Mutating a minibinder against a bacterial tautomerase family protein

The site on this bacterial tautomerase family protein mixes greasy side chains with exposed backbone and charged groups, much of it in loops. A binder has to cover the nonpolar parts without leaving the polar ones short of partners. All structures and binding effects described here were predicted by a model, and none is an experimental finding.

Target: MPIVRISLPKTTLDHAQHIGQCVYQAMRDTIGIPEGDNFQVISQHEPGELVYDPSFYGIERSAGFMIIEVTLARGRAPEVKQRFYHRITELLSAECSVRPEDVMITLFEIGPGDFSLGEGKAQFLENLPPHLQELGAQPSEAPTN

Starting binder, 76 residues: NPPPPTAFDFMMVIWRLEDAGRYRNALRANELALAAIEEPGYRLFLRPQREYLRELARAARERAARRSGLSSGRRR

Structure prediction before any mutation:
């Protein structure tokens, strides 16, 4: 259930979609998500709409600069996140002609009350199934019905 | 006869327990999930999470011991 936002320079639809596929594959390879758990917004930008420092922190950036933002549940160790960043740029450079120097990534870690999968519900705050109620320890979720 | 917990159910429980700072319970739920879930994508998440939860539980015990004065030894 991670949510991905990719902001990249204008290109072909096929190229943009392939970039999104690489990010999904990196999530599959590193952070652990079920097959098909892929939610992305891919936004293409005209020159001047992606603003970057060409050398901040000694990293040489180009007009190919892009930002990848991933919102995901807490619970992943820092080394898992490091493997994720590396895997993203590895796939993008191998398959999409994207320079690793042009890829900026941020993660937004959220708690179970911070999202809705749809229907105006917070699905991760719903009642626990009977097998897991002893583990749950949430004494008063909501009144029954 | 309720249906067995799904991977989603385990993720919900672990995440809620971690968010509440109940790391030992989250760790137990993680261990139950690893025993029940065969899908490799979930297991790739769950295995490193187990070690991370162990560290969080250890750190929380140390903070509790400092607040109670147990870690300061005996000033007797």

At the start, binder helix 1 lay against target P112, F124 and L128, with binder D19 forming a salt bridge to target R74. Helix 2 met target L135, and helix 3 ran past target G32, R76 and V80. Each candidate was made by mutating the current lead, initially this design, and was compared with it.

G41->P + F45->Y, both in helix 3, left computed binding about the same. Like glycine, proline only grazed target R28 and G32. Tyrosine kept the ring's contact with target R76 but lost the one with G32, while binder Q49 gained a hydrogen bond to the backbone of target G75. These shifts may have cancelled, and the pair was dropped.

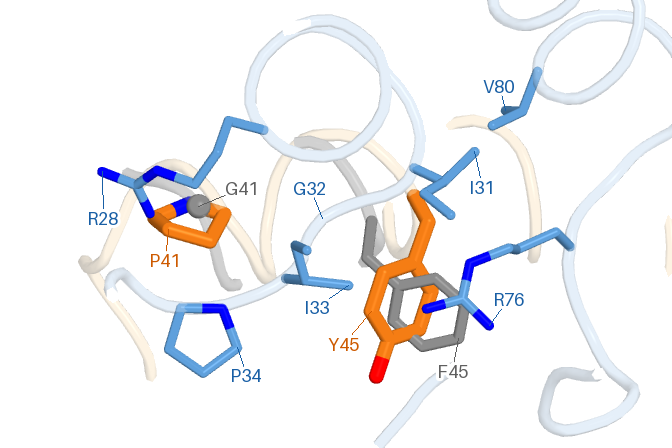
G41->P + F45->Y near target R28, G32 and R76, with old side chains gray, new ones orange and target residues blue. Throughout, dashed lines are the polar contacts of just the one model drawn; the discussion ignores those that don't recur across predictions.

R16->Q + D19->L in helix 1 was predicted to be neutral. Glutamine gave up arginine's packing against target P112, L125 and L128, but hydrogen-bonded to the backbone of target F124 as well as E126. Leucine kept the contact with target P112 and lost the salt bridge to R74. That bridge appeared dispensable in this setting, but the lead stayed.

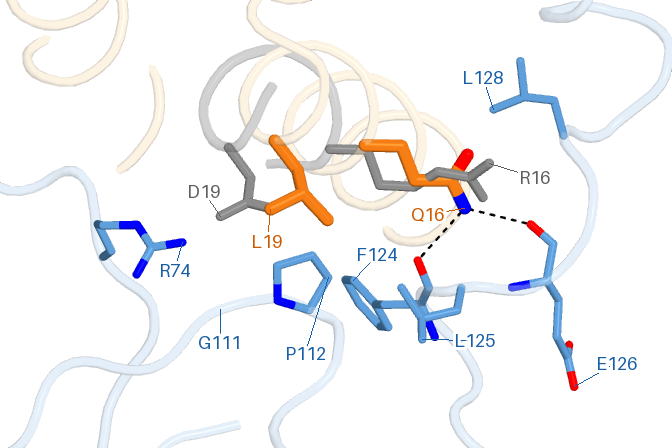
R16->Q + D19->L with target R74, P112, F124 and E126.

F8->L, early in helix 1, was predicted to be tolerated, without improving the lead. Phenylalanine had rested against target L117 and F124, whereas leucine found no lasting partner. Either the ring contributed little, or new polar contacts from binder R24 and N25 to target E141 and Q138 compensated.

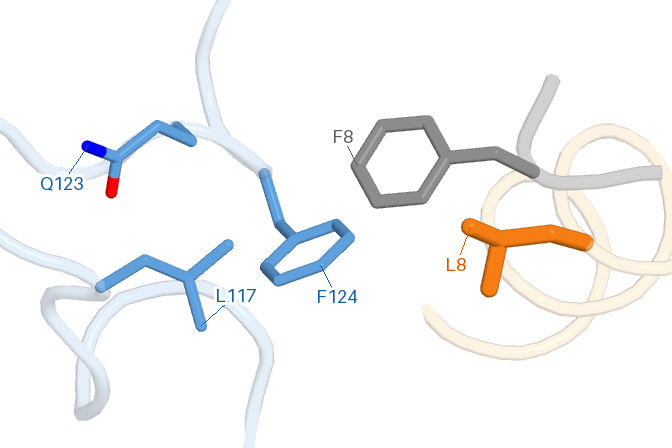
F8->L beside target L117 and F124.

F45->I + P48->L in helix 3 sent computed binding sharply up. Isoleucine lay against target G32 and I33, where phenylalanine had met G32 and R76. Proline had reached only target V80, while leucine added I31 and R76. Leucine plausibly filled this nonpolar patch better, and replacing proline may have steadied the helix, although neither mutation was tested alone. Binder E18 also gained a salt bridge to target R74. This became the current lead.

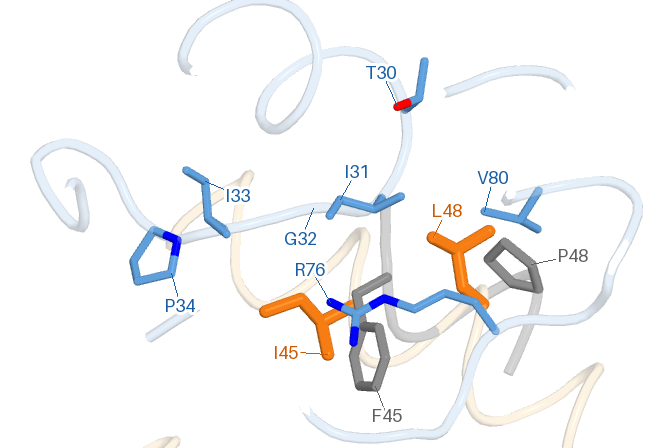
F45->I + P48->L with target I31, G32, I33, R76 and V80.

With F8->H in helix 1, the design was more likely to bind, by the model, and the mutation was kept. Histidine lay against target F124 just as phenylalanine had, so the direct contacts did not explain the gain. A smaller, more polar ring might suit a partly exposed position.

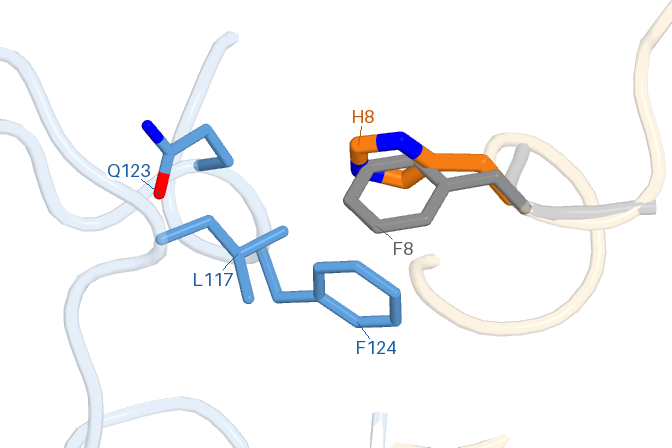
F8->H near target Q123 and F124.

N25->H + Y42->L, in helices 2 and 3, was predicted to be severely damaging. Asparagine had hydrogen-bonded to target Q138, and histidine held no contact. Tyrosine had covered target P34, a favorable pairing of aromatic and proline rings, while leucine merely brushed G32. Binder E18 also lost its bridge to target R74. Either mutation could have been responsible, and both were discarded.

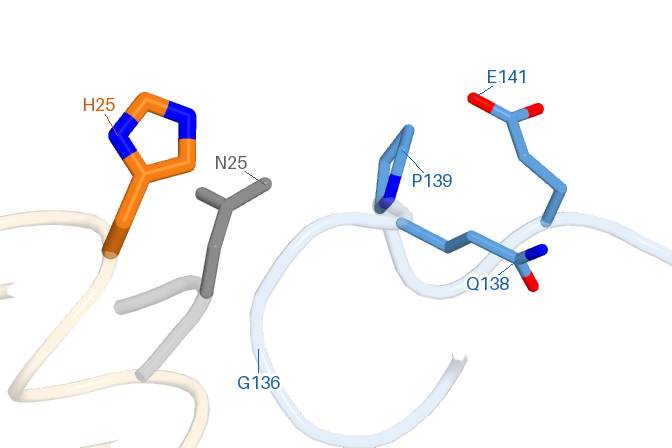
N25->H with target Q138, P139 and E141.

P3->A + L32->M, in the N-terminal loop and helix 2, scored level with the current lead and was set aside. Position 3 only skimmed target H131 in either form. Methionine took over leucine's contact with target L135, as might be expected of a similarly sized nonpolar side chain.

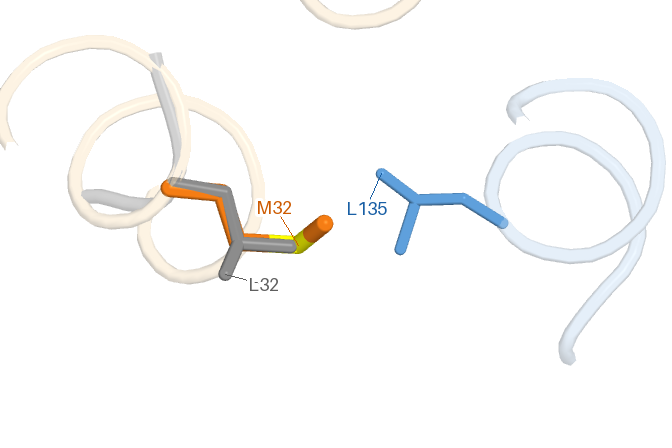
L32->M next to target L135.

A29->L + L48->F, in helices 2 and 3, scored far below the current lead and was rejected. Leucine 29 made fuller contact with target L135 than alanine had, and phenylalanine 48 met the same target I31, R76 and V80 as leucine. However, binder F10, M11 and V13 lost contacts with target L132, F124 and L135, respectively. Extra bulk at either position may have shifted helix 1 out of place.

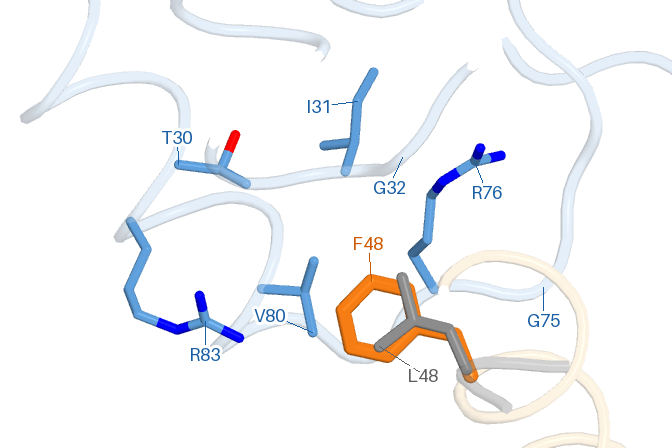
L48->F among target I31, R76 and V80.

A7->F + I45->F, in helices 1 and 3, was predicted to be advantageous and became the lead. Position 7 had no lasting target contact before or after. The restored F45 spanned target G32, G75 and R76, where isoleucine had held only G32, and binder H8 gained a hydrogen bond to the backbone of target Q123. A flat ring probably fits well over glycine-rich backbone, though an indirect effect of F7 remained possible. The result also hinted that L48 had driven the earlier large gain.

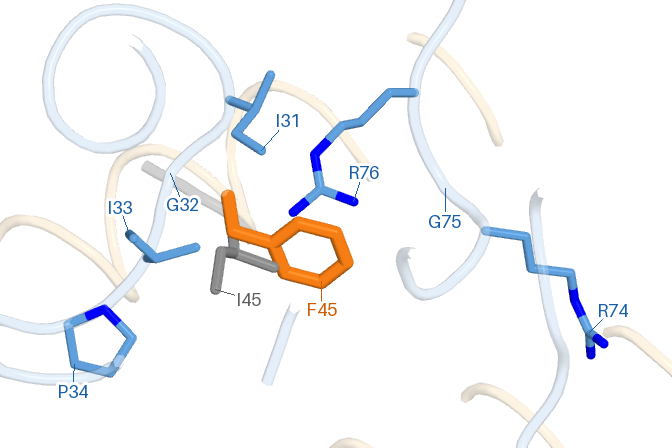
I45->F with target G32, G75 and R76.

Computed binding went down with F45->L + Y52->L, both in helix 3, so the rings were retained. Leucine 45 kept target G32 and R76 but lost G75. Leucine 52 kept tyrosine's contacts with target G75 and R76 and added A77. Aromatic faces may cover this backbone and arginine better than branched chains do, but the cost could not be assigned to one position.

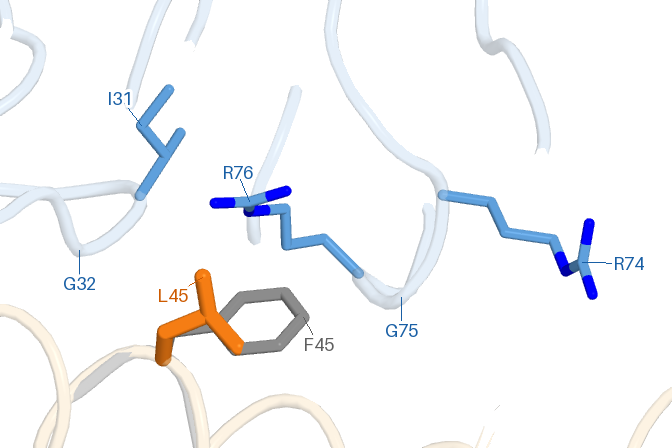
F45->L with target G32, G75 and R76.

A64->S, late in helix 3, made no appreciable difference to predicted binding and was not adopted. Neither residue held a contact with the target, so the added hydroxyl had no evident partner there.

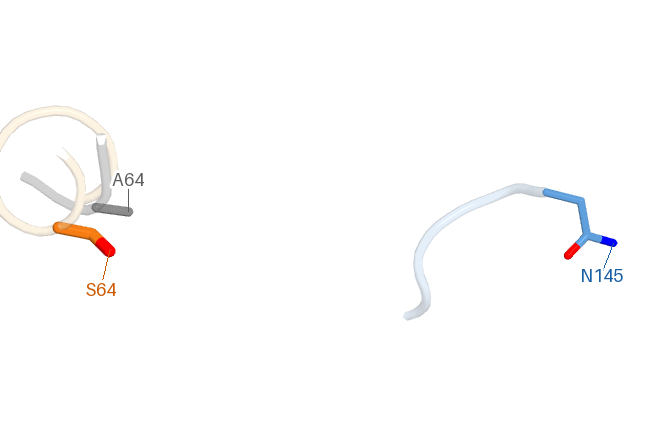
A64->S shown with target N145.

For R24->K in helix 2, the prediction was neutral. Lysine lay closer against target E141 than arginine had, but formed no salt bridge. The swap preserved the positive charge, and the lead kept arginine.

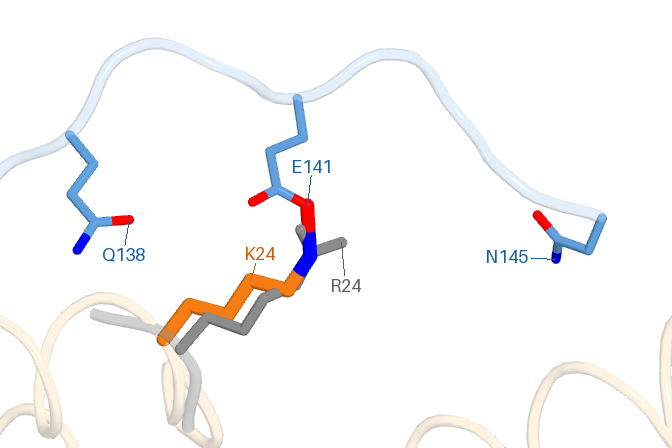
R24->K near target Q138 and E141.

E18->K + E39->D, in helix 1 and the loop before helix 3, was predicted to be strongly deleterious. Lysine replaced a salt bridge to target R74 with a like charge close by. Aspartate, one carbon shorter than glutamate, still touched target P34 but lost both the bridge to R28 and a hydrogen bond to the backbone of E35. Repulsion and insufficient reach were both plausible causes, and neither mutation was kept.

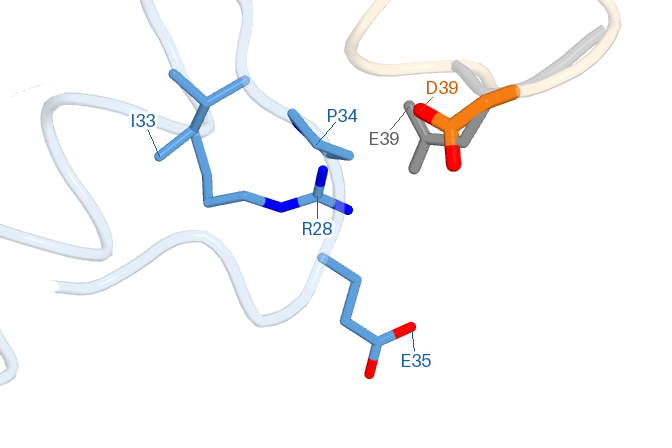
E39->D with target R28, P34 and E35.

L44->K + F45->Y in helix 3 left the design about as likely to bind, by the model, and the lead stood. Lysine kept leucine's contact with target G32 and added hydrogen bonds to the backbone of target R28 and D29. Tyrosine retained target G32 and R76, trading packing against G75 for a hydrogen bond to the R74 backbone. Binder E39 lost its bridge to target R28, which may have offset the new bonds.

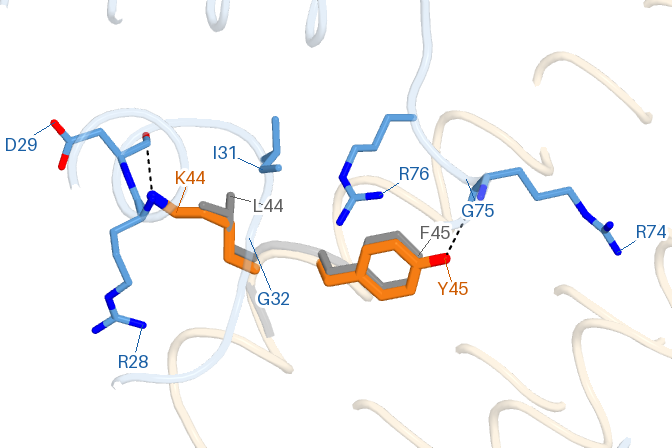
L44->K + F45->Y with target R28, D29, G32, R74 and R76.

R22->H, in the loop after helix 1, was predicted to be tolerated and was not carried forward. Arginine's hydrogen bond to the backbone of target Q138 gave way to histidine resting against P139, apparently an even exchange.

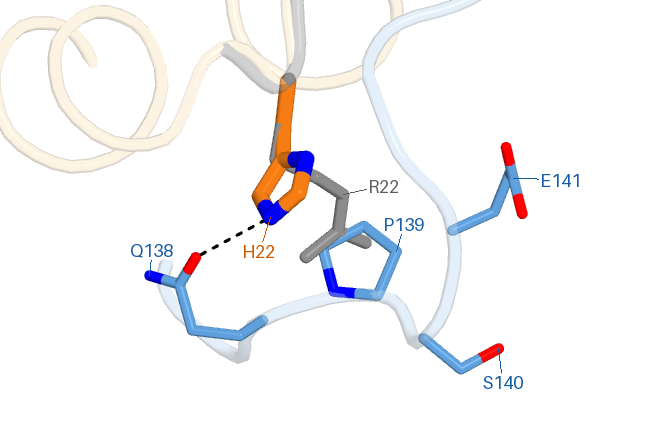
R22->H beside target Q138 and P139.

P3->V + L17->Y, in the N-terminal loop and helix 1, left computed binding essentially unchanged. Valine, like proline, only grazed target H131. Tyrosine turned leucine's marginal contacts into packing against target G136 and a hydrogen bond to the L135 backbone, while binder P2 lost target H131. The added contacts brought no net predicted gain, and the lead stayed.

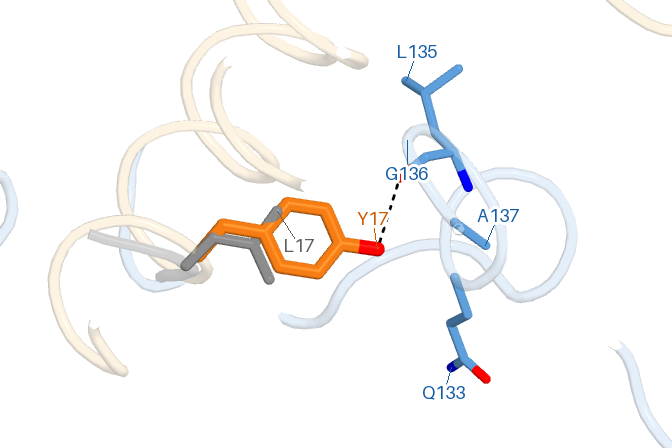
P3->V + L17->Y is represented by L17->Y, shown with target L135 and G136.

The best design overall carried A7->F + F8->H + P48->L, with position 45 back at its original phenylalanine. It scored far above the start, and its interface was predicted with confidence.

Final binder: NPPPPTFHDFMMVIWRLEDAGRYRNALRANELALAAIEEPGYRLFLRLQREYLRELARAARERAARRSGLSSGRRR

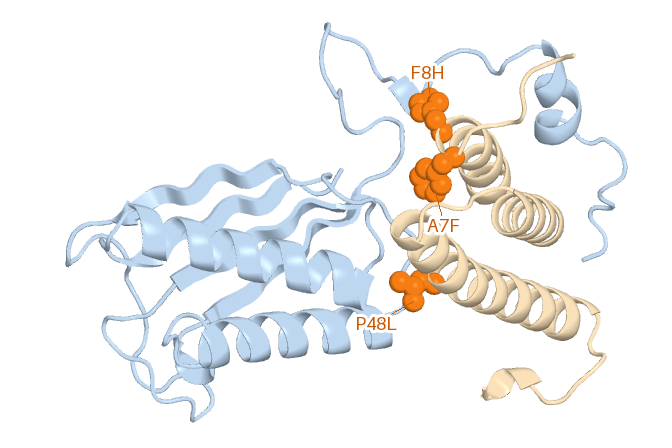
The whole final complex, with the target pale blue, the binder pale orange and side chains that differ from the start as orange spheres.

The predictions favor a binder that covers two largely nonpolar patches. On helix 1, M11, M12, V13 and W15 carried the contact with target P112, F124, L128 and L135, although they were never varied. Histidine was preferred to phenylalanine at position 8, beside target Q123 and F124. On helix 3, the model favored leucine at 48 against target I31 and V80, with aromatic rings at 42 over target P34, at 45 over G32, G75 and R76, and at 52 over G75 and R76. Around these patches, it favored glutamates at 18 and 39 to reach target R74 and R28.

The predictions argue against a positive charge facing target R74, a shorter acid at 39, leucines in place of the helix 3 rings, extra bulk at 29 and 48, and histidine in place of N25. Each warning came from paired mutations, so individual costs remain uncertain. The substitutions tried at binder positions 3, 17, 22, 24, 32 and 64 barely changed predicted binding, even when they added contacts.